# Reading a Helical Interface: A Minibinder Against a Monooxygenase

The target is an antibiotic biosynthesis monooxygenase from an unclassified Blastomonas; the sequence shown may be one domain of it.

Target sequence: MNSAIQILLKLVVAADQEAAWRSLMTEMISSTETEPCTVLYEWYADAARGTWHIHERYADRDACDTHVDGFIANFGERFLGLAESVDVTVYGDPSAKVREILAGLRPTYFELVGGFART

Starting minibinder, 87 residues: MTKEEFKEELKEAIEEMREKVAEKADNVSEEQLESALETLDDLEEEGIEILDSMDEDDEDFEDYAIRFVLFQIMAAIFLVAKELRRQ

Predicted complex (target, then binder):
């Protein structure tokens, strides 16, 4: 059964915060790259509008837990301090811990009903 | 810190935010003010419930509770700012 967890973040970042935001992105990508079970971690930008999408995929609940722990410990304050808005969508059934941590950001949750992913 | 001390820390932070929202009352619509205060009430209630559910005897309790409370406070700041800018 597919137990993957995916998170899609949609964010707005003010133009005068873009340099700090890109510096943070570089640090977060480097940190996340050390996580063996984080399958996909991509940051996308529409530079003209200052909007960003972050697409994350974790092999399972434990992988998602590991990433979220690291995020809160090392980056959470800076991340929310630089974003003007955040919209969080979660695909799958993450752990109670992840649901609790993310609750303040009011995520929308979706269940997998079909499909596949190639490795 | 105990579970009750973390709850008090969260309550104090949310109350400071209610005061800041009240300071902006003349600069925002009644709907924005009401929405921001309701958001703060909801976040406080949810945070208290989650803290209550934590196992205070868990060796990781303090690390988890600290991180949770900090993130809830930052989320509250973020969501309130969003509500007050909404047109």
């Amino acid at each position: 059964m597919n137990s993957a967890i995916q998170i899609l973040l949609k964010l707005v970042v003010a133009a005068d915060q873009e340099a700090a935001w890109r510096s943070l992105m570089t640090e977060m990508i480097s940190s996340t790259e050390t996580e063996p079970c984080t399958v996909l971690y991509e940051w996308y930008a529409d530079a003209a509008r200052g909007t960003w999408h972050i697409h994350e995929r974790y092999a399972d609940r434990d992988a998602c837990d590991t990433h979220v722990d690291g995020f809160i410990a090392n980056f959470g304050e800076r991340f929310l301090g630089l974003a003007e808005s955040v919209d969080v969508t979660v695909y799958g059934d993450p752990s109670a811990k992840v649901r609790e941590i993310l609750a303040g950001l009011r995520p929308t949750y979706f269940e997998l009903v079909g499909g596949f992913a190639r490795t | 810190m105990t579970k009750e001390e973390f709850k008090e820390e969260l309550k104090e932070a949310i109350e400071e935010m209610r005061e800041k929202v009240a300071e902006k009352a003349d600069n925002v619509s009644e709907e924005q003010l009401e929405s921001a205060l309701e958001t703060l009430d909801d976040l406080e209630e949810e945070g208290i419930e989650i803290l209550d559910s934590m196992d205070e005897d868990d060796e990781d309790f303090e690390d988890y509770a600290i991180r949770f409370v900090l993130f809830q406070i930052m989320a509250a700041i973020f969501l309130v700012a969003k509500e007050l800018r909404r047109q």

Everything below, structures and outcomes alike, is computed from predicted models of the interface, not measured.

## Positions 66 and 79 on helix 3

The first mutant carries two substitutions on the binder's helix 3, I66M and L79Q. The starting design has no pose that the model places dependably, so we cannot say what I66 or L79 touches beforehand. Both are greasy side chains; methionine keeps that character, while glutamine brings in polarity.

Should I66M and L79Q be adopted together, the target is predicted to be held more tightly. The pair becomes the parent sequence. In the new model Q79 rests against the target's R106, while M66 has no lasting contact with the target. A polar side chain plausibly suits a charged arginine better than leucine does, but the two changes arrive together, so neither can claim the gain.

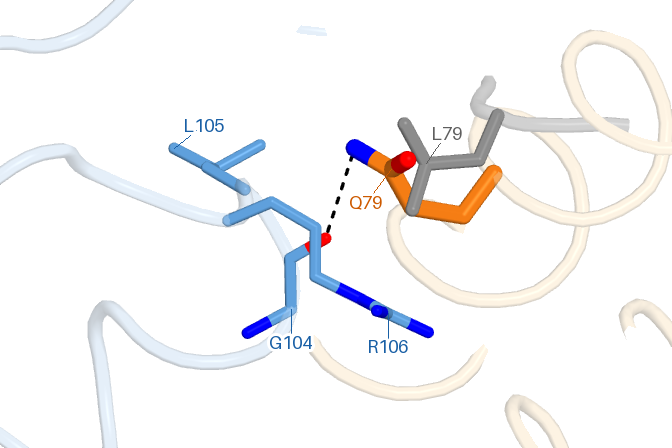
In this close-up of L79Q, the old side chain is gray, the new one orange, and the target's G104, L105 and R106 are blue. Only one of the repeated predictions is pictured each time, with dashes for its possible hydrogen bonds; the text follows the consensus of the predictions, so the two can differ.

## Positions 46, 64 and 71, across helices 2 and 3

The next mutant combines E46D on the binder's helix 2 with F71L on helix 3. In the parent sequence E46 makes only light contact with the target's E100 and A103. The binder's F71 sits among the target's F71, I72, G76 and L80, a largely greasy patch.

In this model, E46D and F71L together appear to leave the binder much worse at binding the target, and the parent sequence stands. No dependable pose remains, so there are no new contacts to read. Leucine is greasy too but lacks the aromatic ring, which may matter in that patch; the shortened acid at 46 could also contribute.

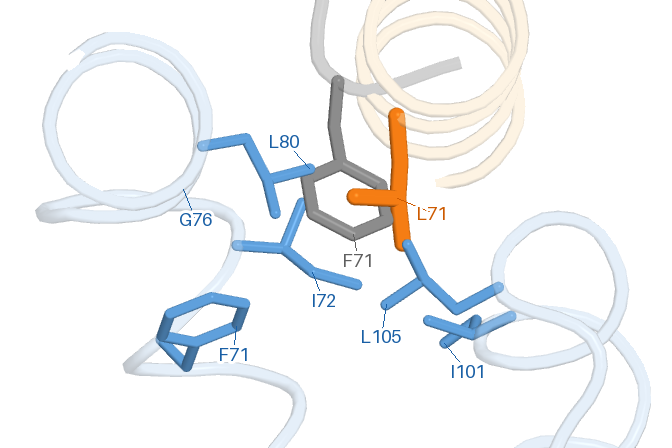
Close-up of F71L, with the target's F71, I72, G76, L80, I101 and L105.

Y64N is a single substitution on helix 3. The binder's Y64 hydrogen-bonds to the target's D69 and lies against D69 and I72, so it offers both a polar group and a broad ring.

Owing to Y64N, the complex is predicted to weaken severely, and the parent sequence is kept. The model again loses a reliable placement. Asparagine is polar but much smaller, so the likely cost is the surface the ring provided.

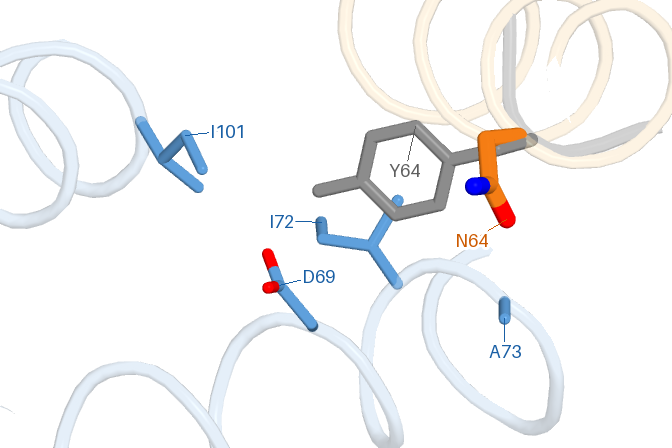
Close-up of Y64N, with the mutant laid onto the parent's pose beside the target's D69, I72, A73 and I101.

Another mutant tests position 64 from the opposite direction, pairing Y64L with E46Q. The old contacts are those already described: Y64 on the target's D69 and I72, E46 brushing E100 and A103. Leucine keeps the grease and drops the hydroxyl; glutamine drops the negative charge at 46.

The sequence containing E46Q and Y64L is predicted to bind the target far more loosely, and it is not carried forward. No trustworthy pose survives. Leucine cannot hydrogen-bond to D69 through its side chain, which may be part of the loss, though the change at 46 cannot be ruled out.

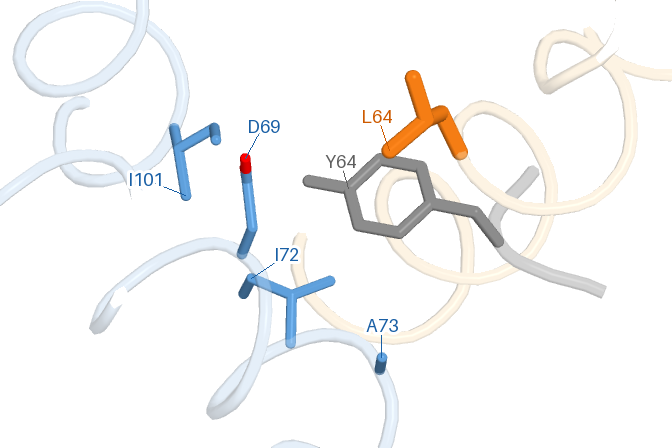
Close-up of Y64L, with the target's D69, I72, A73 and I101.

## Positions 50 and 67, flanking the helix pair

Here I50L on helix 2 is joined by F71Y on helix 3. The binder's I50 packs against the target's K97, E100 and I101, and its F71 occupies the patch formed by F71, I72, G76 and L80. Both substitutions look mild: one reshapes a greasy side chain, the other adds a hydroxyl to a ring.

Should I50L and F71Y be adopted, the target is predicted to be held far more weakly, so the parent sequence is unchanged. The pose is no longer dependable. The added polarity at 71 may sit badly in a greasy patch, but the new shape at 50 is an equally open suspect.

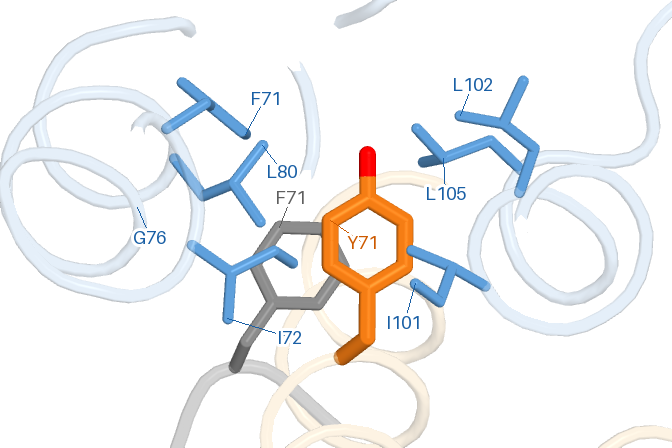
Close-up of F71Y, with the target's F71, I72, G76, L80, I101, L102 and L105.

The next mutant changes both flanks, I50H and R67F. I50 has the contacts just listed, and the binder's R67, on helix 3, lies along the target's I72 and A73.

In this model, I50H and R67F appear to leave the binder far worse at binding the target, and neither is retained. There is no reliable pose from which to read contacts. Histidine puts a polar ring where isoleucine had offered a greasy surface, a plausible source of trouble; the part played by R67F stays unknown.

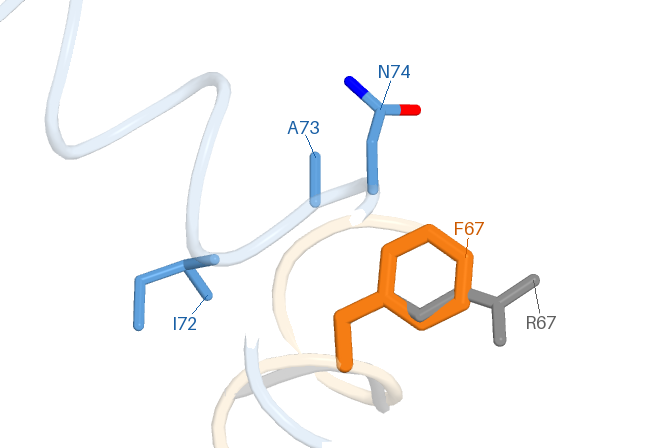
Close-up of R67F, with the mutant laid onto the parent's pose beside the target's I72, A73 and N74.

I50N now stands alone, replacing the same isoleucine and its packing on the target's K97, E100 and I101 with a smaller, polar side chain.

Owing to I50N, the complex is predicted to weaken, and the parent sequence stays. This time the pose can be read. N50 still reaches E100 but no longer touches K97 or I101. Elsewhere, the binder's F71 picks up L105 and its Q72 hydrogen-bonds to the backbone of I101, while T39 lets go of R106. The simplest inference is that asparagine gives up greasy contact that the new contacts do not repay.

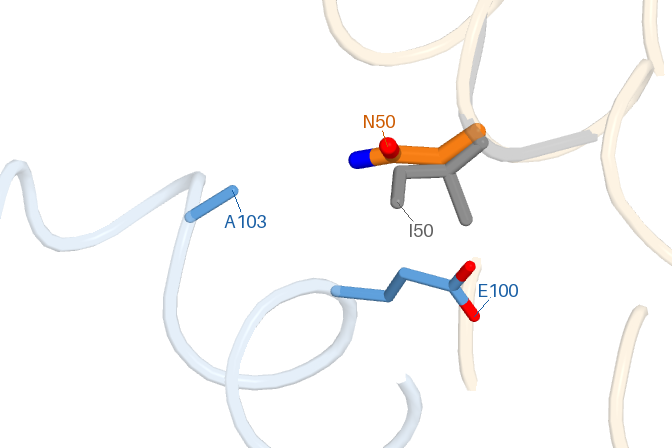
Close-up of I50N, with the old binder laid onto the new pose beside the target's E100 and A103.

R67M is also tested alone. It removes the positive charge from the side chain lying on the target's I72 and A73, but keeps a long, flexible shape.

The sequence containing R67M is predicted to bind the target with essentially unchanged tightness; with no gain to bank, the parent sequence is kept. M67 still packs on I72, though not on A73. The binder's Y64 shifts to K97, E100 and I101, and T39 loses R106. Since arginine's listed contacts involve no charged partner, it is reasonable that a flexible, uncharged chain can stand in for it.

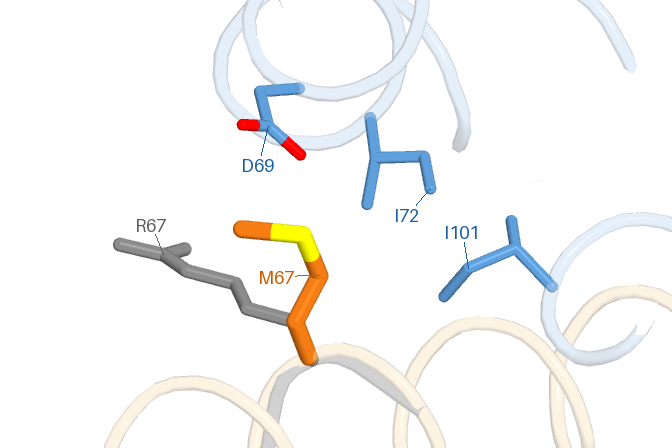
Close-up of R67M, with the old binder laid onto the new pose beside the target's D69, I72 and I101.

## The later turns of helix 3

Q79H returns to the glutamine that rests on the target's R106, replacing it with a shorter, stiffer side chain that is also polar.

Should Q79H be adopted, the target is predicted to be held more weakly, and Q79 stays in the parent sequence. The mutant has no dependable pose, so its contacts are unknown. As both residues are polar, the difference may lie in glutamine's flexibility and reach.

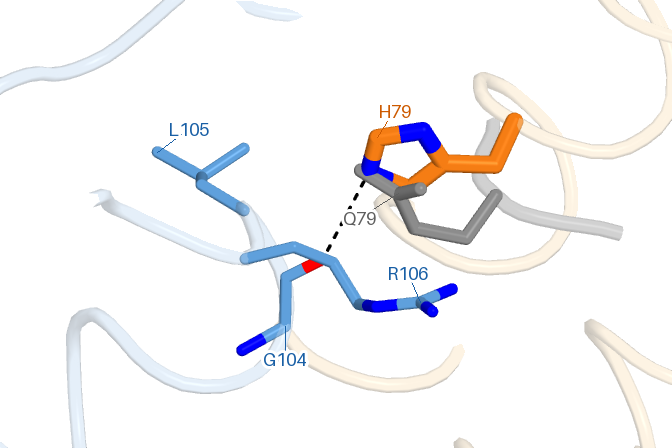
Close-up of Q79H, with the target's G104, L105 and R106.

Two neighbouring turns change together in A75V and A81R. The binder's A75 packs on the target's G104, whereas A81 makes no steady contact. One substitution adds a little greasy bulk; the other adds a long, charged chain.

In this model, A75V and A81R together appear to leave the binder far better at binding the target, and the pair enters the parent sequence. V75 touches L105 as well as G104. The side chain of R81 hydrogen-bonds to the backbone of L80 and A83. Further off, the binder's E46 forms a salt bridge with R106 and Y64 packs on K97 and I101, while T39 loses R106. Extra greasy surface and new hydrogen bonds both fit the gain, but their shares cannot be separated.

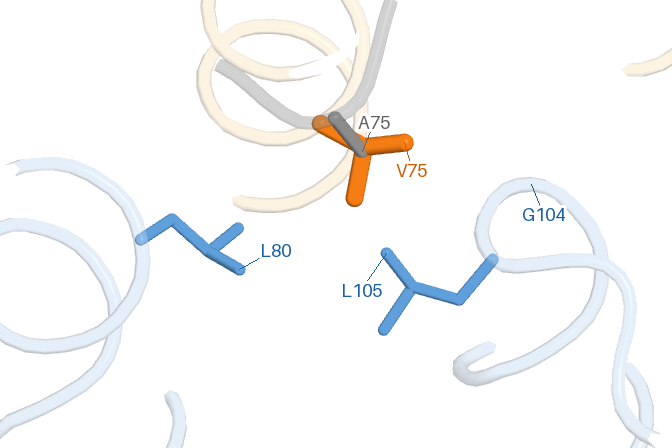
Close-up of A75V, with the target's L80, G104 and L105.

V75T and K82M come next. V75 packs on the target's G104 and L105, and the binder's K82 packs on S85. Threonine is close to valine in size but more polar; methionine removes lysine's charge.

Owing to V75T and K82M, the complex is predicted to weaken, so both are dropped. Yet T75 and M82 keep the same partners as before. The binder's R85 does lose its hydrogen bond to the backbone of E84, but the contacts explain the result only in part. A hydroxyl against greasy L105 is one possible cost.

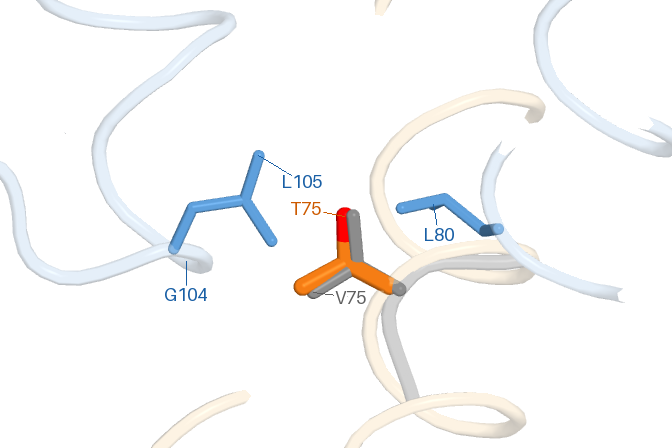
Close-up of V75T, with the target's L80, G104 and L105.

A further mutant pairs V75A with R85K. V75 has the contacts above; the binder's R85 packs on the target's E84 and hydrogen-bonds to its backbone.

The sequence containing V75A and R85K is predicted to bind the target far more loosely, and the parent sequence remains. A75 still meets G104 and L105, but K85 has no steady contact. The binder's Y64 also loses I101, and F78 loses L105. Alanine offers less greasy surface than valine, which may contribute, though the pair does not reveal which change does the damage.

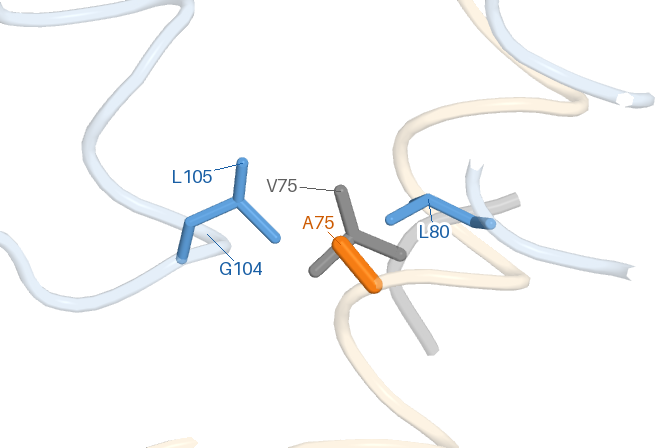
Close-up of V75A, with the target's L80, G104 and L105.

## The aromatic positions 71 and 78, with neighbour 43

F71Y is now tried by itself. In the current parent sequence the binder's F71 packs on the target's F71, I72, G76, L80 and I101.

Should F71Y be adopted, the target is predicted to be held more weakly, and phenylalanine stays. Y71 keeps most of that packing and even gains a hydrogen bond to the backbone of I101, but loses G76, while the binder's Y64 loses I101. The hydroxyl's polarity in a mostly greasy pocket probably costs more than its hydrogen bond returns.

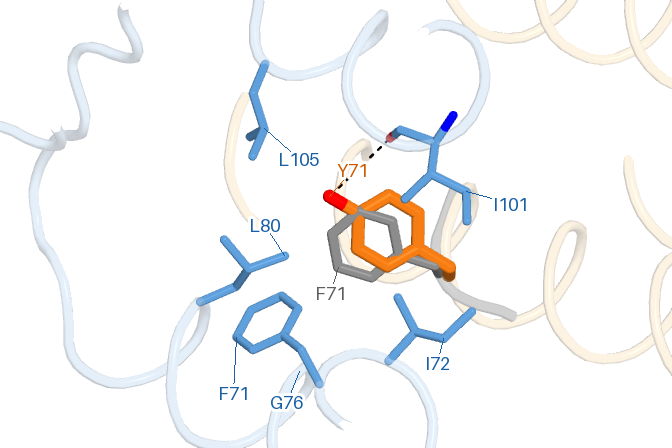
Close-up of F71Y in the current parent, with the target's F71, I72, G76, L80, I101 and L105.

The next mutant joins L43H on helix 2 to F78A on helix 3. L43 packs on the target's G104. The binder's F78 reaches L80, A83, E84, S85, V86 and L105.

In this model, L43H and F78A appear to leave the binder worse at binding the target, and neither is kept. H43 still packs on G104, but A78 only grazes L80. R81's hydrogen bonds to the backbone of L80 and A83 disappear as well. The lost bulk at 78 is the likelier cause, though the pairing prevents certainty.

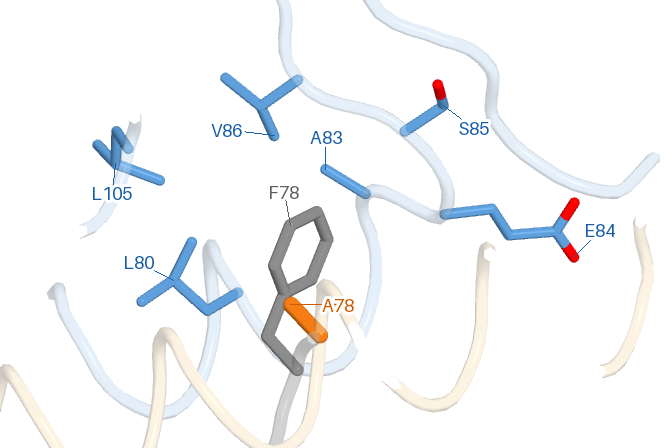
Close-up of F78A, with the target's L80, A83, E84, S85, V86 and L105.

L43Q and F71D are then combined. The old partners are again G104 for L43 and, for the binder's F71, the target's F71, I72, G76, L80 and I101.

Owing to L43Q and F71D, the complex is predicted to weaken, leaving the parent sequence as it was. Q43 has only slight contact with G104, and D71 keeps I101 alone. A small, negatively charged side chain is a poor replacement for a ring in a greasy patch, which probably matters here, although L43Q may add to the loss.

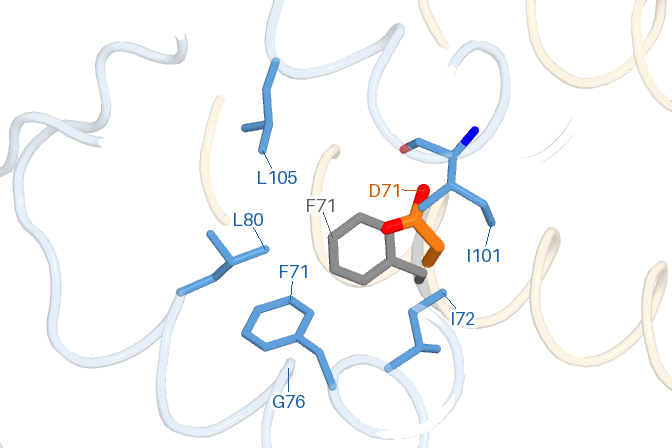
Close-up of F71D, with the target's F71, I72, G76, L80, I101 and L105.

## Contacts with the target's E77 and E84 to V86

R85V removes the arginine that packs on the target's E84 and hydrogen-bonds to its backbone, leaving a short, greasy side chain.

The sequence containing R85V is predicted to bind the target about as tightly as before, and the substitution is not carried forward. V85 has no steady contact with the target. The inference is that arginine's contacts here, although visible, add little to the predicted hold.

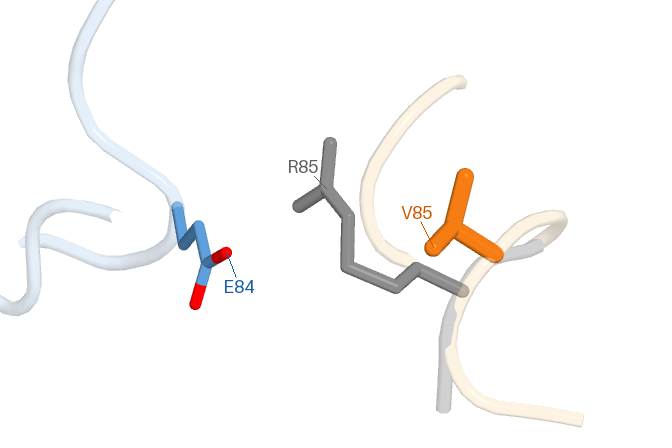
Close-up of R85V, with the target's E84.

F78H isolates position 78. It trades the phenylalanine spread across the target's L80, A83, E84, S85, V86 and L105 for a smaller, more polar ring.

Should F78H be adopted, the target is predicted to be held about equally tightly; F78 remains in the parent sequence. H78 packs on L80, A83 and S85, and its side chain hydrogen-bonds to the backbone of L80, A83 and V86. R81's own hydrogen bonds to L80 and A83 vanish. The new polar contacts plausibly offset the lost packing.

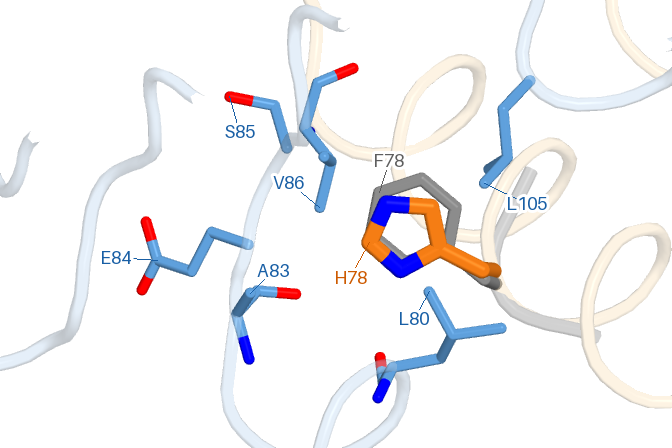
Close-up of F78H, with the target's L80, A83, E84, S85, V86 and L105.

M74F replaces a flexible, greasy chain on helix 3 with an aromatic ring. In the parent sequence the binder's M74 packs on the target's E77.

In this model, M74F appears to leave the binder better at binding the target, and F74 joins the parent sequence. Its listed partner is still E77, so the contacts alone do not explain the gain. A larger, flatter side chain may simply cover E77 more fully.

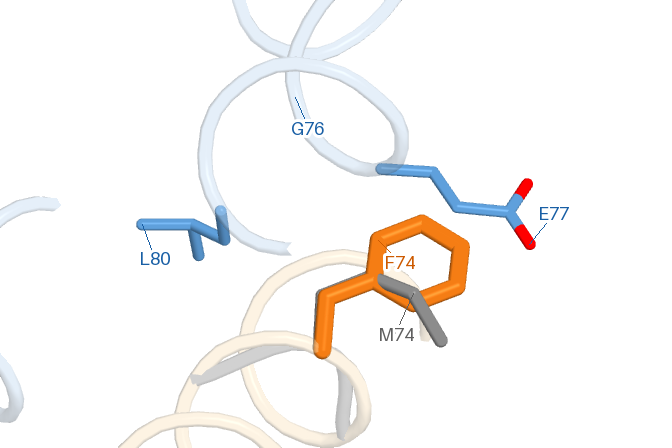
Close-up of M74F, with the target's G76, E77 and L80.

## The assembled interface

The best sequence overall carries I66M, M74F, A75V, L79Q and A81R, and is predicted to bind far better than the starting design.

Final sequence: MTKEEFKEELKEAIEEMREKVAEKADNVSEEQLESALETLDDLEEEGIEILDSMDEDDEDFEDYAMRFVLFQIFVAIFQVRKELRRQ

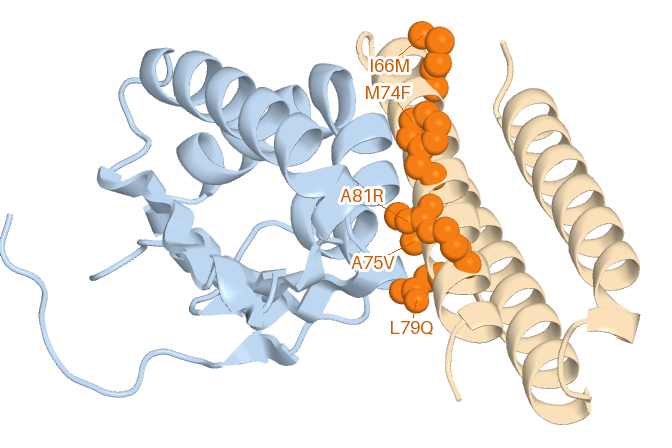
The whole final complex, with the target in pale blue, the binder in pale orange, and the side chains that differ from the start as orange spheres.

## What this target wants from a binder

The predictions favor a helix 3 that presents a run of well-fitted side chains, supported by helix 2.

At the centre, position 71 calls for phenylalanine against the target's F71, I72, G76, L80 and I101. Tyrosine alone weakens the predicted hold, and leucine and aspartate appear only in weakened pairs. Position 64 favors tyrosine, whose ring and hydroxyl both find partners; asparagine alone is very costly. On helix 2, position 50 favors isoleucine: asparagine alone is worse, and leucine and histidine occur in pairs that fail badly.

Along the rest of helix 3, position 74 favors phenylalanine over methionine beside E77. Position 75 seems to want valine's compact greasy surface on G104 and L105, and position 81 an arginine that hydrogen-bonds to the backbone of L80 and A83, but these two arrived together. Position 79 favors glutamine over histidine near G104 and R106. Position 78 accepts phenylalanine or histidine; alanine looks too small, though it was tested only alongside L43H.

Some positions are more forgiving. Methionine serves about as well as arginine at 67, and valine does so at 85. That tolerance need not extend to every residue: R67F and R85K both belong to pairs that fare far worse. At 46, glutamate's salt bridge with R106 is a good reason to keep it, but no mutant tests it alone.

What to avoid, on these predictions, is polarity or charge in the greasy patch around position 71, loss of the ring at 64, and a small polar side chain at 50. A visible contact is not proof of importance, as R85 shows, and an unchanged contact list can accompany a real shift in the prediction, as M74F shows.